Substitutions in a minibinder against a Halomicrobium zhouii regulator

The target is a predicted transcriptional regulator from Halomicrobium zhouii, or possibly one domain of it. The binding site is mostly helical, drawing on both ends of the sequence and a short stretch in the middle, and it mixes hydrophobic and charged side chains.

Target sequence: MGMDRLADQVEKERRDVAIFRAVIEHGPIDIASLAAETDLPEHKVRQSVRMLENDGVVEPSQQGTVPPADVEDQVAAINEGVDHLVDRVEELRSVFSEDVQD

The starting binder has 80 residues and three helices: PNFLFRIFRLLRRILKYILNELRKSNDDDGSDGFDDDIIDFLQDIIDDIDSFLADKGATVPPDTLEQFVSIMSYFVSVFS

The two are predicted to dock like this:
């Protein structure tokens, strides 16, 4: 029940992030093209697209999956709290990496 | 209900798991203050995440999400 279940969930999020990036960079893009772009099976791509649509970060269209109309506003709104959190978590990783190397 | 919140909840669960494991180790061994400093730092990060989740998320660039996923992958690998 411990870290193995969490590792599976991390892999799911990694796929979702890869699909999200591909839609932002290449949209409109269909499922087959997303699968080719991300090197994922089409059924995993459909799952990720469905989750990302539910999250409101991608949208369906006649030409395939597209970024939402306000994507530039979402991406441009860099949150100082999020940047600070990235820095804090990277610092934590560095501390653990030094201990492991000892 | 957005994507960033899902990632932060997962990160929080991973860090909480690690925190609990470190606290168990300290209880068993009576570890010195070095482990306490790491525990305090880890708890502070968990509190930061909780504050962010309470505040409402905006989405962030894919590069930032990839950084969080990379960090989560590291921790699950080390503590597996």
């Amino acid at each position: 029940m411990g870290m193995d279940r969490l590792a599976d969930q991390v892999e799911k999020e990694r796929r979702d992030v890869a699909i999200f990036r591909a839609v932002i960079e290449h949209g409109p893009i269909d499922i087959a093209s997303l699968a080719a772009e991300t090197d994922l099976p089409e059924h995993k791509v459909r799952q990720s697209v469905r989750m990302l649509e539910n999250d409101g970060v991608v949208e369906p269209s006649q030409q395939g999956t597209v970024p939402p109309a306000d994507v530039e506003d979402q991406v441009a709104a860099i949150n100082e709290g999020v940047d600070h959190l990235v820095d804090r978590v990277e610092e934590l990783r560095s501390v653990f990496s030094e201990d492991v190397q000892d | 209900p957005n994507f960033l919140f899902r990632i932060f909840r997962l990160l929080r669960r991973i860090l909480k798991y690690i925190l609990n494991e470190l606290r168990k180790s300290n209880d068993d061994d009576g570890s010195d203050g070095f482990d306490d400093d790491i525990i305090d730092f880890l708890q502070d990060i968990i509190d930061d995440i909780d504050s962010f989740l309470a505040d409402k998320g905006a989405t962030v660039p894919p590069d930032t999400l990839e950084q969080f996923v990379s960090i989560m992958s590291y921790f699950v690998s080390v503590f597996s």

All structures and binding outcomes here come from computational prediction, and none is measured. A script chooses the substitutions. Each candidate is built from and compared with the template, meaning the best design up to that point. Substituted positions always belong to the binder.

1. Is predicted binding stronger or weaker with Asp48 to Glu? Result: Neither; about equal. This helix 2 residue forms a salt bridge with the target's Arg88. The longer glutamate keeps that bridge and also reaches target His84, through a hydrogen bond, and Leu85. Either acid appears to serve, and the template keeps Asp48.

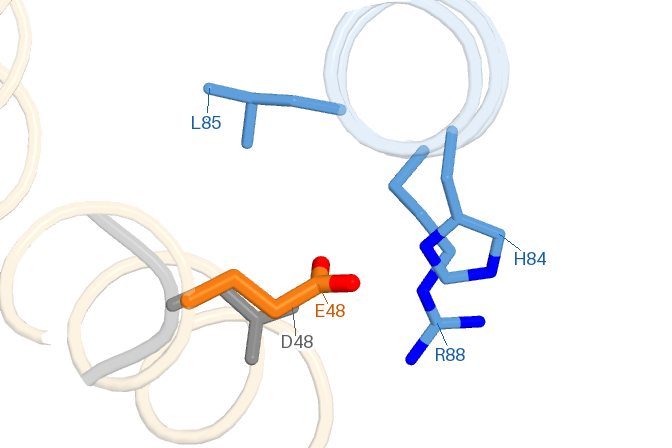
Asp48 to Glu beside target His84, Leu85 and Arg88, with the old side chain gray, the new one orange and target residues blue. Throughout, dashed lines are the polar contacts of just the one model drawn; the text counts only contacts that most of the models share.

2. After Phe68 to Arg, is the binder predicted to attach better than before? Result: No, it attaches far less well. Phe68, in helix 3, rests against the target's Val82, Leu85 and Val86. With arginine, the prediction cannot place the binder reliably, so there are no new contacts to interpret. A charge is probably costly on this hydrophobic patch. Phe68 stays.

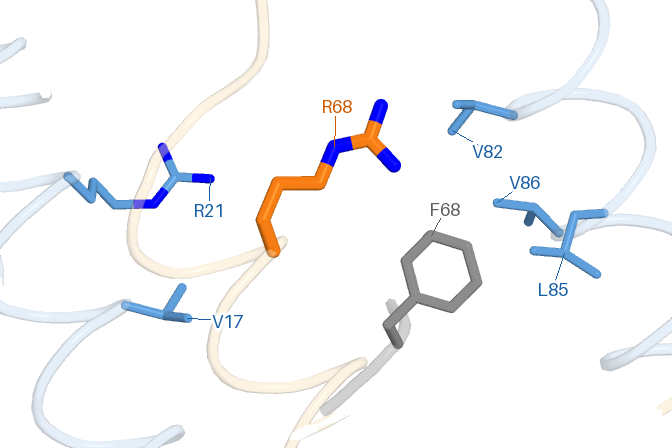
Phe68 to Arg, with the variant laid onto the earlier design's pose, near target Val82, Leu85 and Val86.

3. How does Val69 to Ile affect modelled binding? Result: Neutral; binding is essentially unaltered. Both side chains lie in helix 3 against the target's Glu13, Arg14 and Val17. Isoleucine adds a carbon while keeping valine's branched shape, and it finds no new partner. The template is unchanged.

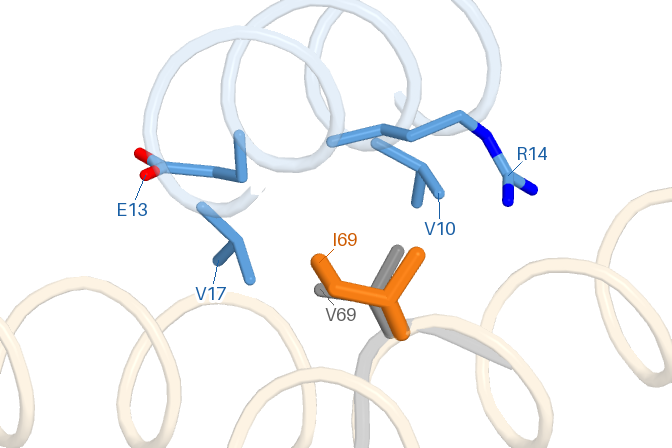
Val69 to Ile among target Val10, Glu13, Arg14 and Val17.

4. Is the Phe79 to Leu candidate predicted to bind worse than the template? Result: No, it is roughly equivalent. Near the end of helix 3, phenylalanine contacts the target's Phe96, whereas leucine meets target Met3. Trading one hydrophobic partner for another may explain the even outcome. Phe79 is retained.

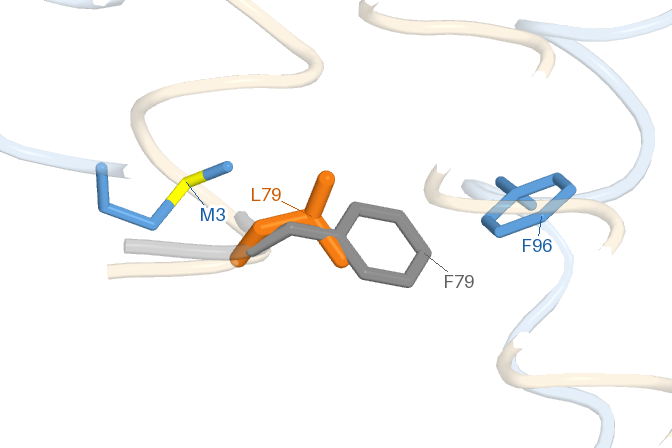
Phe79 to Leu with target Met3 and Phe96.

5. Would Pro1 to Ser be expected to help or hurt the interaction? Result: Help. The binder's first residue only grazes the target, at Asp55 as proline and at Val57 as serine. Farther off, the binder's loop shifts: Val60 leaves target Val82 and forms a backbone hydrogen bond with target Gln74, while Pro61 moves from target Val75 to Ile78. The faint contacts of residue 1 itself do not explain the gain. This candidate becomes the template.

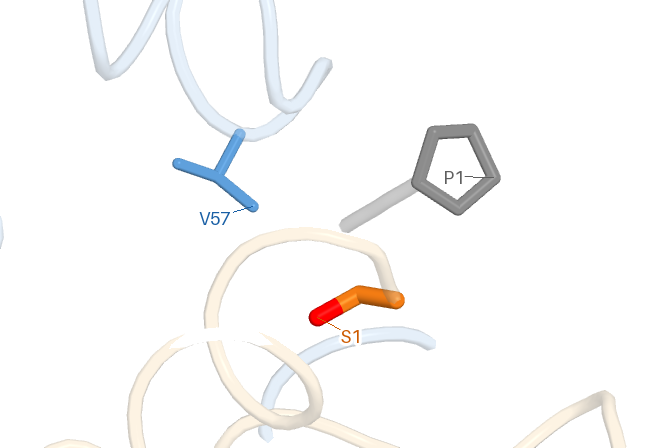
Pro1 to Ser near target Val57, with the old binder laid onto the new pose.

6. Taken together, do Leu10 to Ser, Ile18 to Phe and Ser70 to Asp make predicted binding stronger or weaker? Result: Much weaker. In helix 1, Leu10 lies against the target's Gln9 and Val10, and serine exchanges that packing for a hydrogen bond to target Glu13. Phe18 settles against target Phe96, which isoleucine only brushes. In helix 3, Asp70 forms a salt bridge with target Arg14, where serine has no lasting partner. The new polar links may not repay the lost hydrophobic cover, but the blame cannot be divided. None is kept.

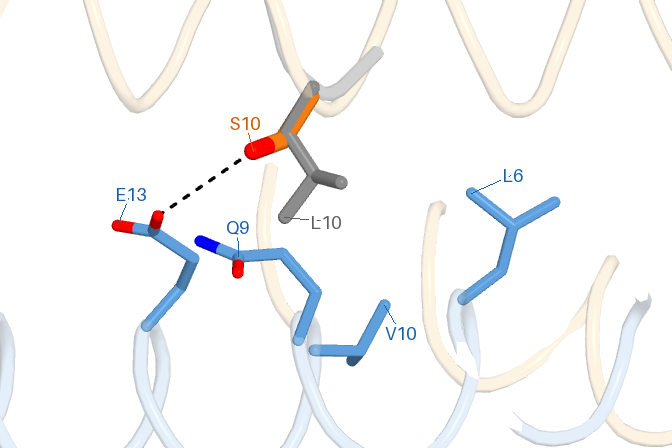
Leu10 to Ser beside target Leu6, Gln9, Val10 and Glu13.

7. Does the binder attach better in the prediction after Glu21 to Asp? Result: No, about as before. Neither acid at this helix 1 position makes a persistent contact with the target, so shortening the side chain while keeping its charge plausibly matters little. Glu21 remains.

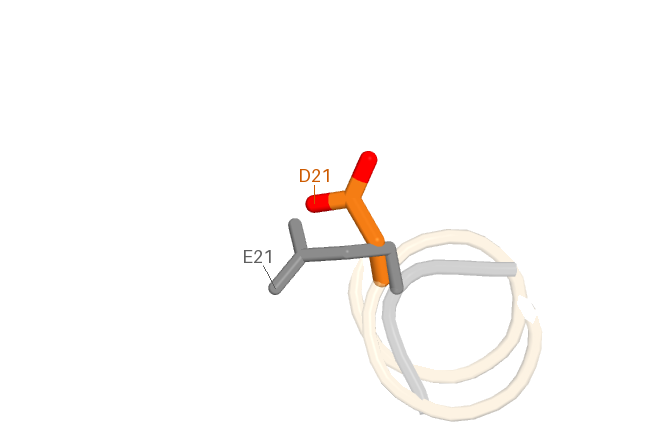
Glu21 to Asp, with no target residue close enough to be drawn.

8. What is the computed effect of combining Leu10 to Ile, Phe68 to Tyr and Ile71 to Leu? Result: Neutral; binding hardly changes. Ile10 contacts the target's Glu13 in place of Gln9 and Val10. Tyr68 keeps a ring against target Val82, Leu85 and Val86 and adds hydrogen bonds to the backbone there. Leu71, in helix 3, preserves contact with target Val89 and Glu90 and extends to Arg93. All three retain nonpolar bulk, which may be why the set is tolerated. The template stands.

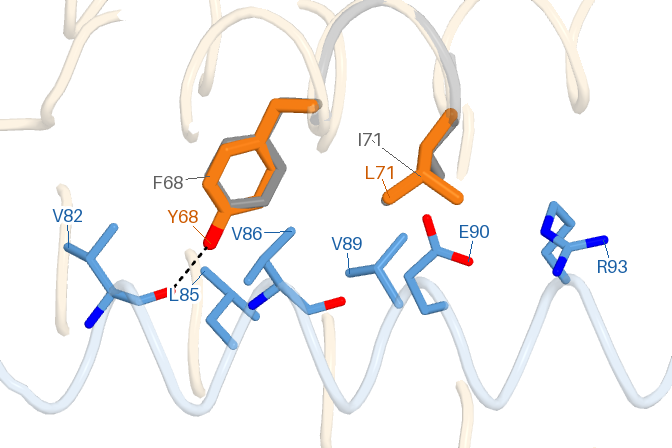
Phe68 to Tyr and Ile71 to Leu along target Val82, Leu85, Val86, Val89, Glu90 and Arg93.

9. With Ile14 to Val, Glu66 to Asp and Met72 to Ala, is modelled binding worse than the template's? Result: Yes, far worse. Val14, in helix 1, still meets the target's Leu6. In helix 3, Asp66 keeps the salt bridge to target Arg21 but loses the packing that glutamate provides against Val17 and Arg21. Ala72 scarcely reaches target Val10, which methionine covers. Every side chain shrinks, so a looser interface is a likely cause, though no single substitution is isolated. The set is dropped.

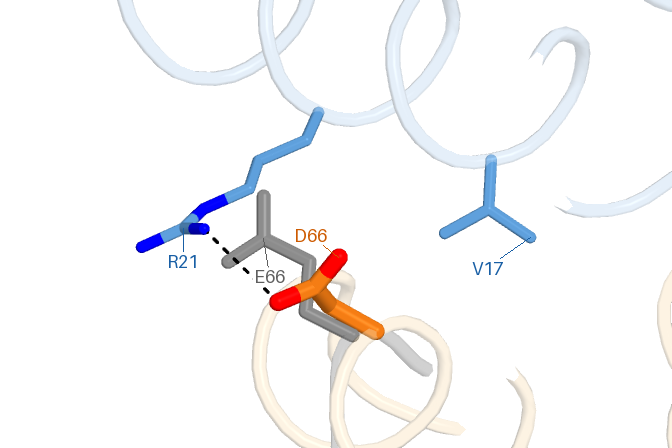
Glu66 to Asp facing target Val17 and Arg21.

10. On the template that now carries Ser1, is Val69 to Ile predicted to help or hurt? Result: Neither, really. Here valine contacts the target's Glu13 and Arg14, and isoleucine adds Val17. The binder's Ser70 gains a hydrogen bond to target Arg93, while its Val60 loses the backbone bond to target Gln74. These changes bring no net benefit, and Val69 stays.

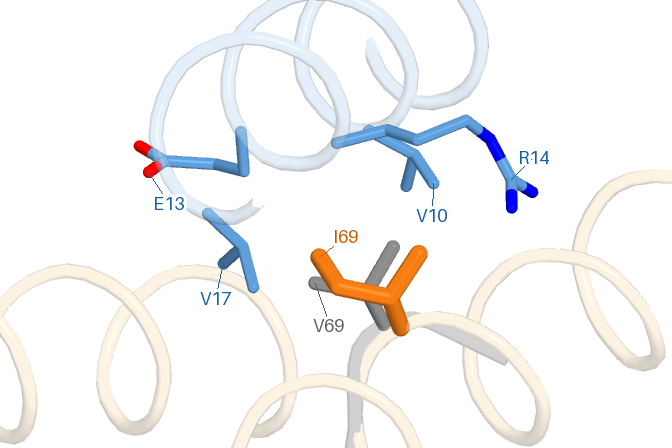
Val69 to Ile in the Ser1 template, near target Val10, Glu13, Arg14 and Val17.

11. Is binding expected to be stronger or weaker with Phe8 to Leu, Asp44 to Ser and Val69 to Ile? Result: Stronger. Leu8, in helix 1, keeps the phenylalanine's contact with target Leu85 and gives up Val82. In helix 2, Ser44 hydrogen-bonds to target Arg88, which aspartate only skims. Ile69 again reaches target Val17. The binder's Leu11 and Leu42 now meet target Val89 and Leu92, respectively, hinting at a closer fit along that helix. Since Ile69 alone is neutral, the gain probably involves the other substitutions or the combination. All three enter the template.

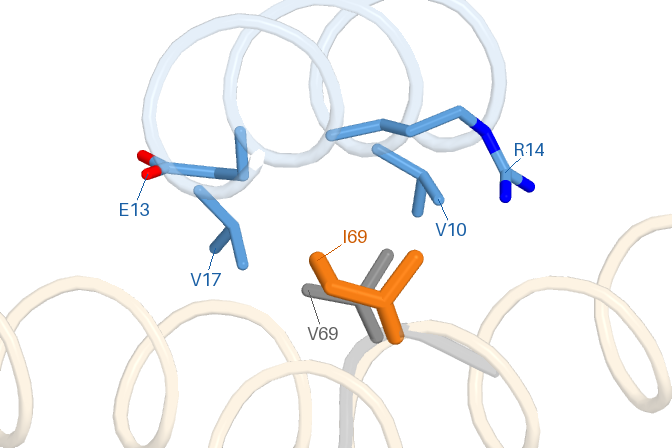
Val69 to Ile, one of this candidate's substitutions, with target Val10, Glu13, Arg14 and Val17.

12. Following Asp63 to Ala, Tyr74 to Arg and Val76 to Gly, is the binder modelled as attaching better? Result: No, it attaches much less well. In the template's helix 3, Asp63 forms a salt bridge with the target's Arg21, Tyr74 lies against target Arg93 and hydrogen-bonds to Ser97, and Val76 fits against target Met3, Leu6 and Ala7. The candidate yields no trustworthy bound arrangement. Losing a charge pair, putting arginine beside arginine and introducing a helix-weakening glycine could each contribute. None is carried forward.

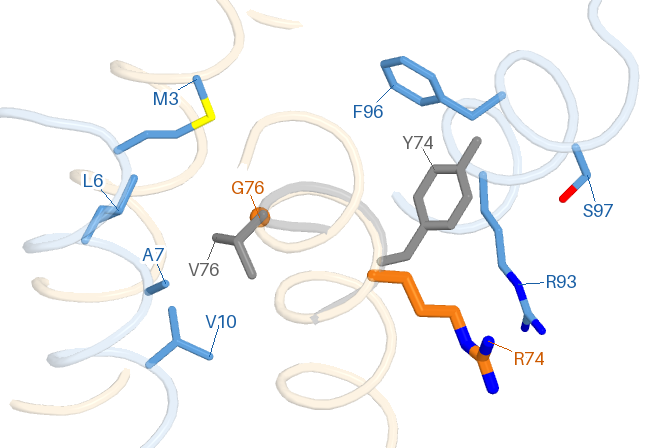
Tyr74 to Arg and Val76 to Gly near target Met3, Leu6, Ala7, Arg93, Phe96 and Ser97.

13. What does Ile18 to Phe, by itself, do to predicted binding? Result: Unfavourable; binding suffers. Isoleucine makes only glancing contact with the target's Met3 and Phe96, whereas the new ring sits against Phe96. Meanwhile the binder's Phe79 moves from Phe96 to Met3, and its Tyr74 gains contact with Phe96. The larger side chain may crowd an already occupied corner. It may also account for part of candidate 6's decline. Ile18 stays.

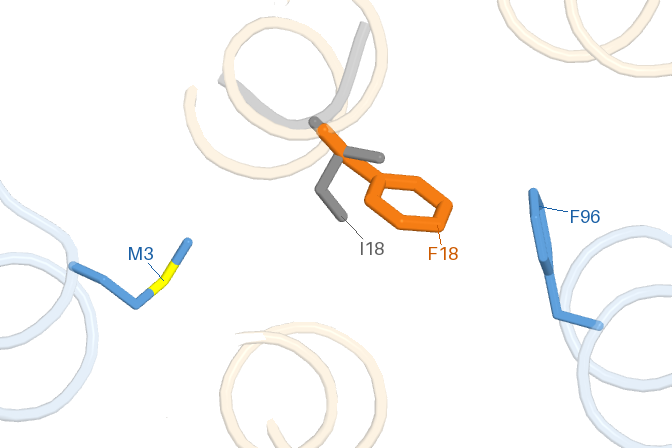
Ile18 to Phe with target Met3 and Phe96.

14. Is the candidate with Leu8 to Gln, Ile45 to Leu and Pro62 to Leu computed to bind worse than the template? Result: Yes, it is worse. Polar Gln8 loses leucine's contact with the target's Leu85 and finds no regular replacement. In helix 2, Leu45 keeps target Arg88 and Val89 but exchanges Leu92 for Leu85. At the start of helix 3, Leu62 meets target Phe20 and Arg21, just as proline does. Lost hydrophobic contact at position 8 is one plausible cause, and losing proline's rigidity is another. The template is retained.

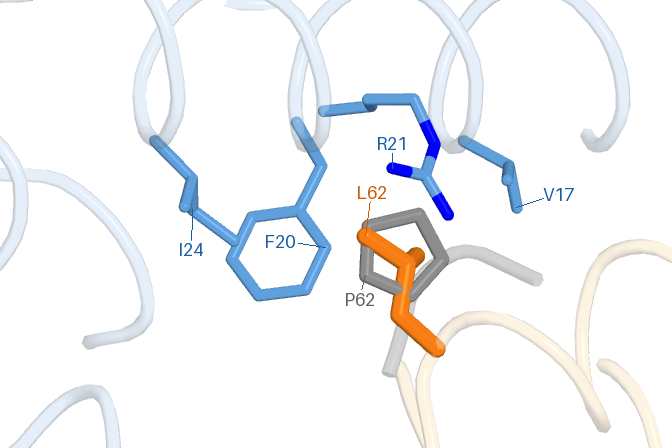
Pro62 to Leu beside target Val17, Phe20, Arg21 and Ile24.

15. In the prediction, would Arg6 to Leu help or hurt the interaction? Result: Hurt, and badly. From helix 1, Arg6 forms salt bridges with the target's Glu13, Asp16 and Asp55 and also leans against Met51. Leucine retains only a nonpolar contact with Glu13. The acidic cluster is left without its positive partner, which probably explains the large loss. Arg6 is kept.

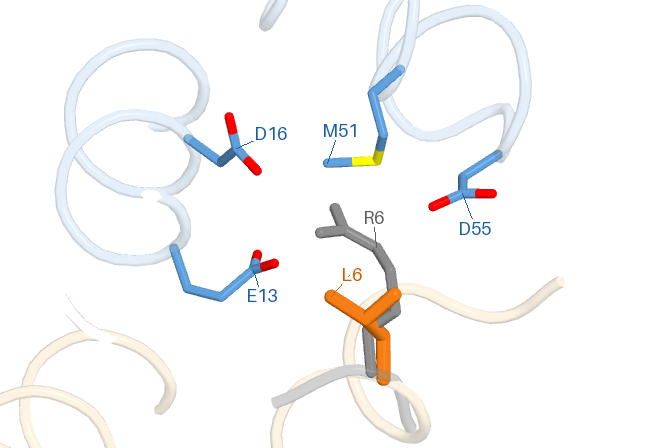
Arg6 to Leu among target Glu13, Asp16, Met51 and Asp55.

16. Is modelled binding stronger or weaker for Ile69 to Met? Result: Far weaker. Methionine keeps the contacts with the target's Glu13, Arg14 and Val17, and adds Val10 and a backbone hydrogen bond involving Arg14. Next door, the binder's Phe68 loses target Val82, but that also happens harmlessly in candidate 3, so the contacts do not explain the drop. The position may prefer the compact, branched shape that valine and isoleucine share. Ile69 remains.

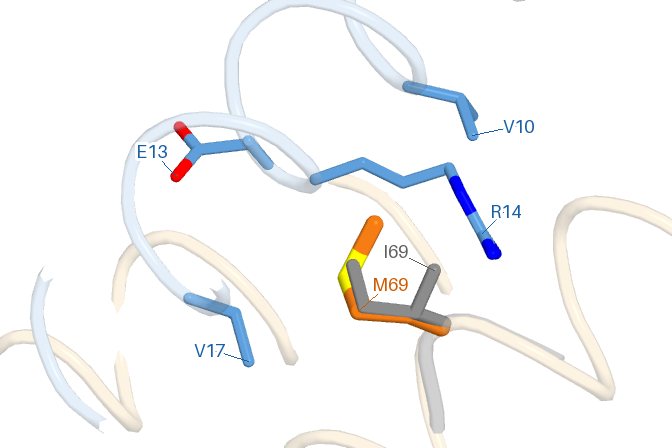
Ile69 to Met against target Val10, Glu13, Arg14 and Val17.

17. After Phe41 to Lys, is the binder expected to attach better? Result: No, about as before. The helix 2 phenylalanine lies across the target's Arg88, Glu91 and Leu92, while lysine comes only lightly against Arg88 and Glu91. This ring seems dispensable, perhaps because its surroundings are partly charged, unlike the hydrophobic patch under the binder's Phe68. The template keeps Phe41.

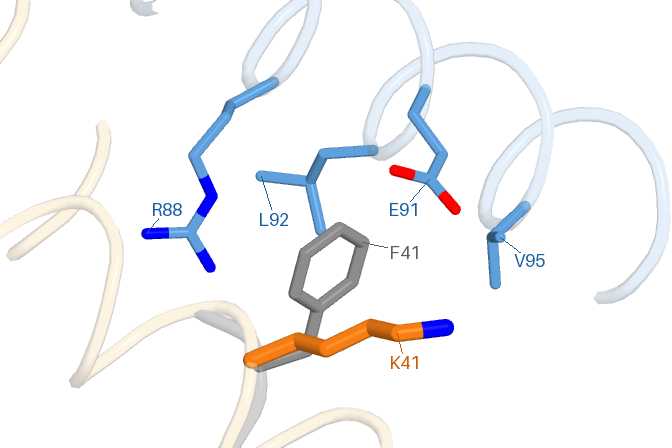
Phe41 to Lys near target Arg88, Glu91, Leu92 and Val95.

18. How does Arg6 to Met bear on computed binding? Result: Very unfavourable; binding suffers greatly. Methionine is long and flexible like arginine, but uncharged. It merely brushes the target's Glu13 and Met51, and the salt bridges to Glu13, Asp16 and Asp55 disappear. Together with the leucine result, this suggests that the site needs arginine's charged, hydrogen-bonding tip. Arg6 stays.

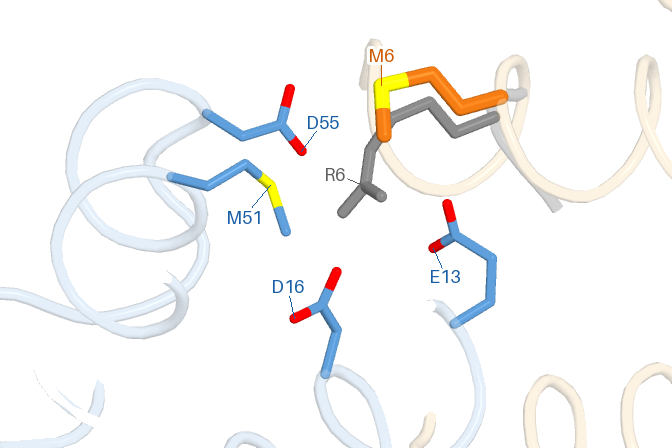
Arg6 to Met with target Glu13, Asp16, Met51 and Asp55.

19. Do Leu10 to Ser, Ile69 to Tyr and Ser73 to Asp give worse predicted binding than the template? Result: Yes, much worse. Ser10 again trades packing against the target's Gln9 and Val10 for a hydrogen bond to Glu13. Tyr69 contacts and hydrogen-bonds to target Arg14 but loses Glu13 and Val17. In helix 3, Asp73 turns serine's hydrogen bond with Arg14 into a salt bridge. As in candidate 6, polar links appear to compensate poorly for lost packing, although the individual effects are unknown. The set is not adopted.

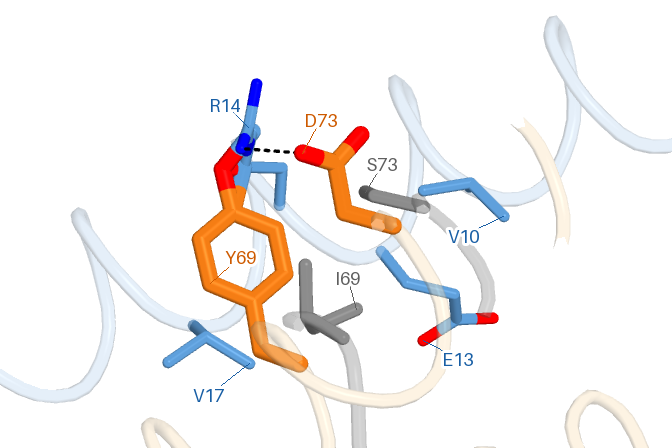
Ile69 to Tyr and Ser73 to Asp beside target Val10, Glu13, Arg14 and Val17.

The best design overall is candidate 11, which carries Pro1 to Ser, Phe8 to Leu, Asp44 to Ser and Val69 to Ile. It is predicted to bind far better than the starting design, and its interface is modelled with confidence.

Final sequence: SNFLFRILRLLRRILKYILNELRKSNDDDGSDGFDDDIIDFLQSIIDDIDSFLADKGATVPPDTLEQFISIMSYFVSVFS

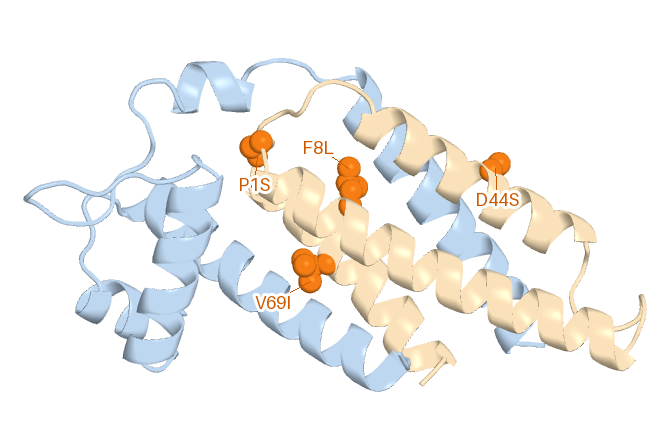
The whole final complex, with the target pale blue, the binder pale orange and the side chains that differ from the start as orange spheres.

What does this target want from a binder? The predictions most clearly favour arginine at binder position 6, facing the target's Glu13, Asp16 and Asp55; an aromatic ring at 68, over target Val82, Leu85 and Val86; and valine or isoleucine at 69, against target Glu13, Arg14 and Val17. They favour Ser1 over proline, for unclear reasons, and Leu8 with Ser44 and Ile69 as a set. Evidence from combined substitutions also supports keeping the binder's hydrophobic side chains at 8, 10, 72 and 76, its Tyr74, and its Asp63 and Glu66 opposite target Arg21. Binder positions 21, 41, 48 and 79 tolerate the alternatives tried.

The predictions argue against an uncharged hydrophobic residue at 6, arginine at 68, methionine at 69 and phenylalanine at 18. They also disfavour shrinking several interface side chains at once, or giving up hydrophobic packing in exchange for extra polar links.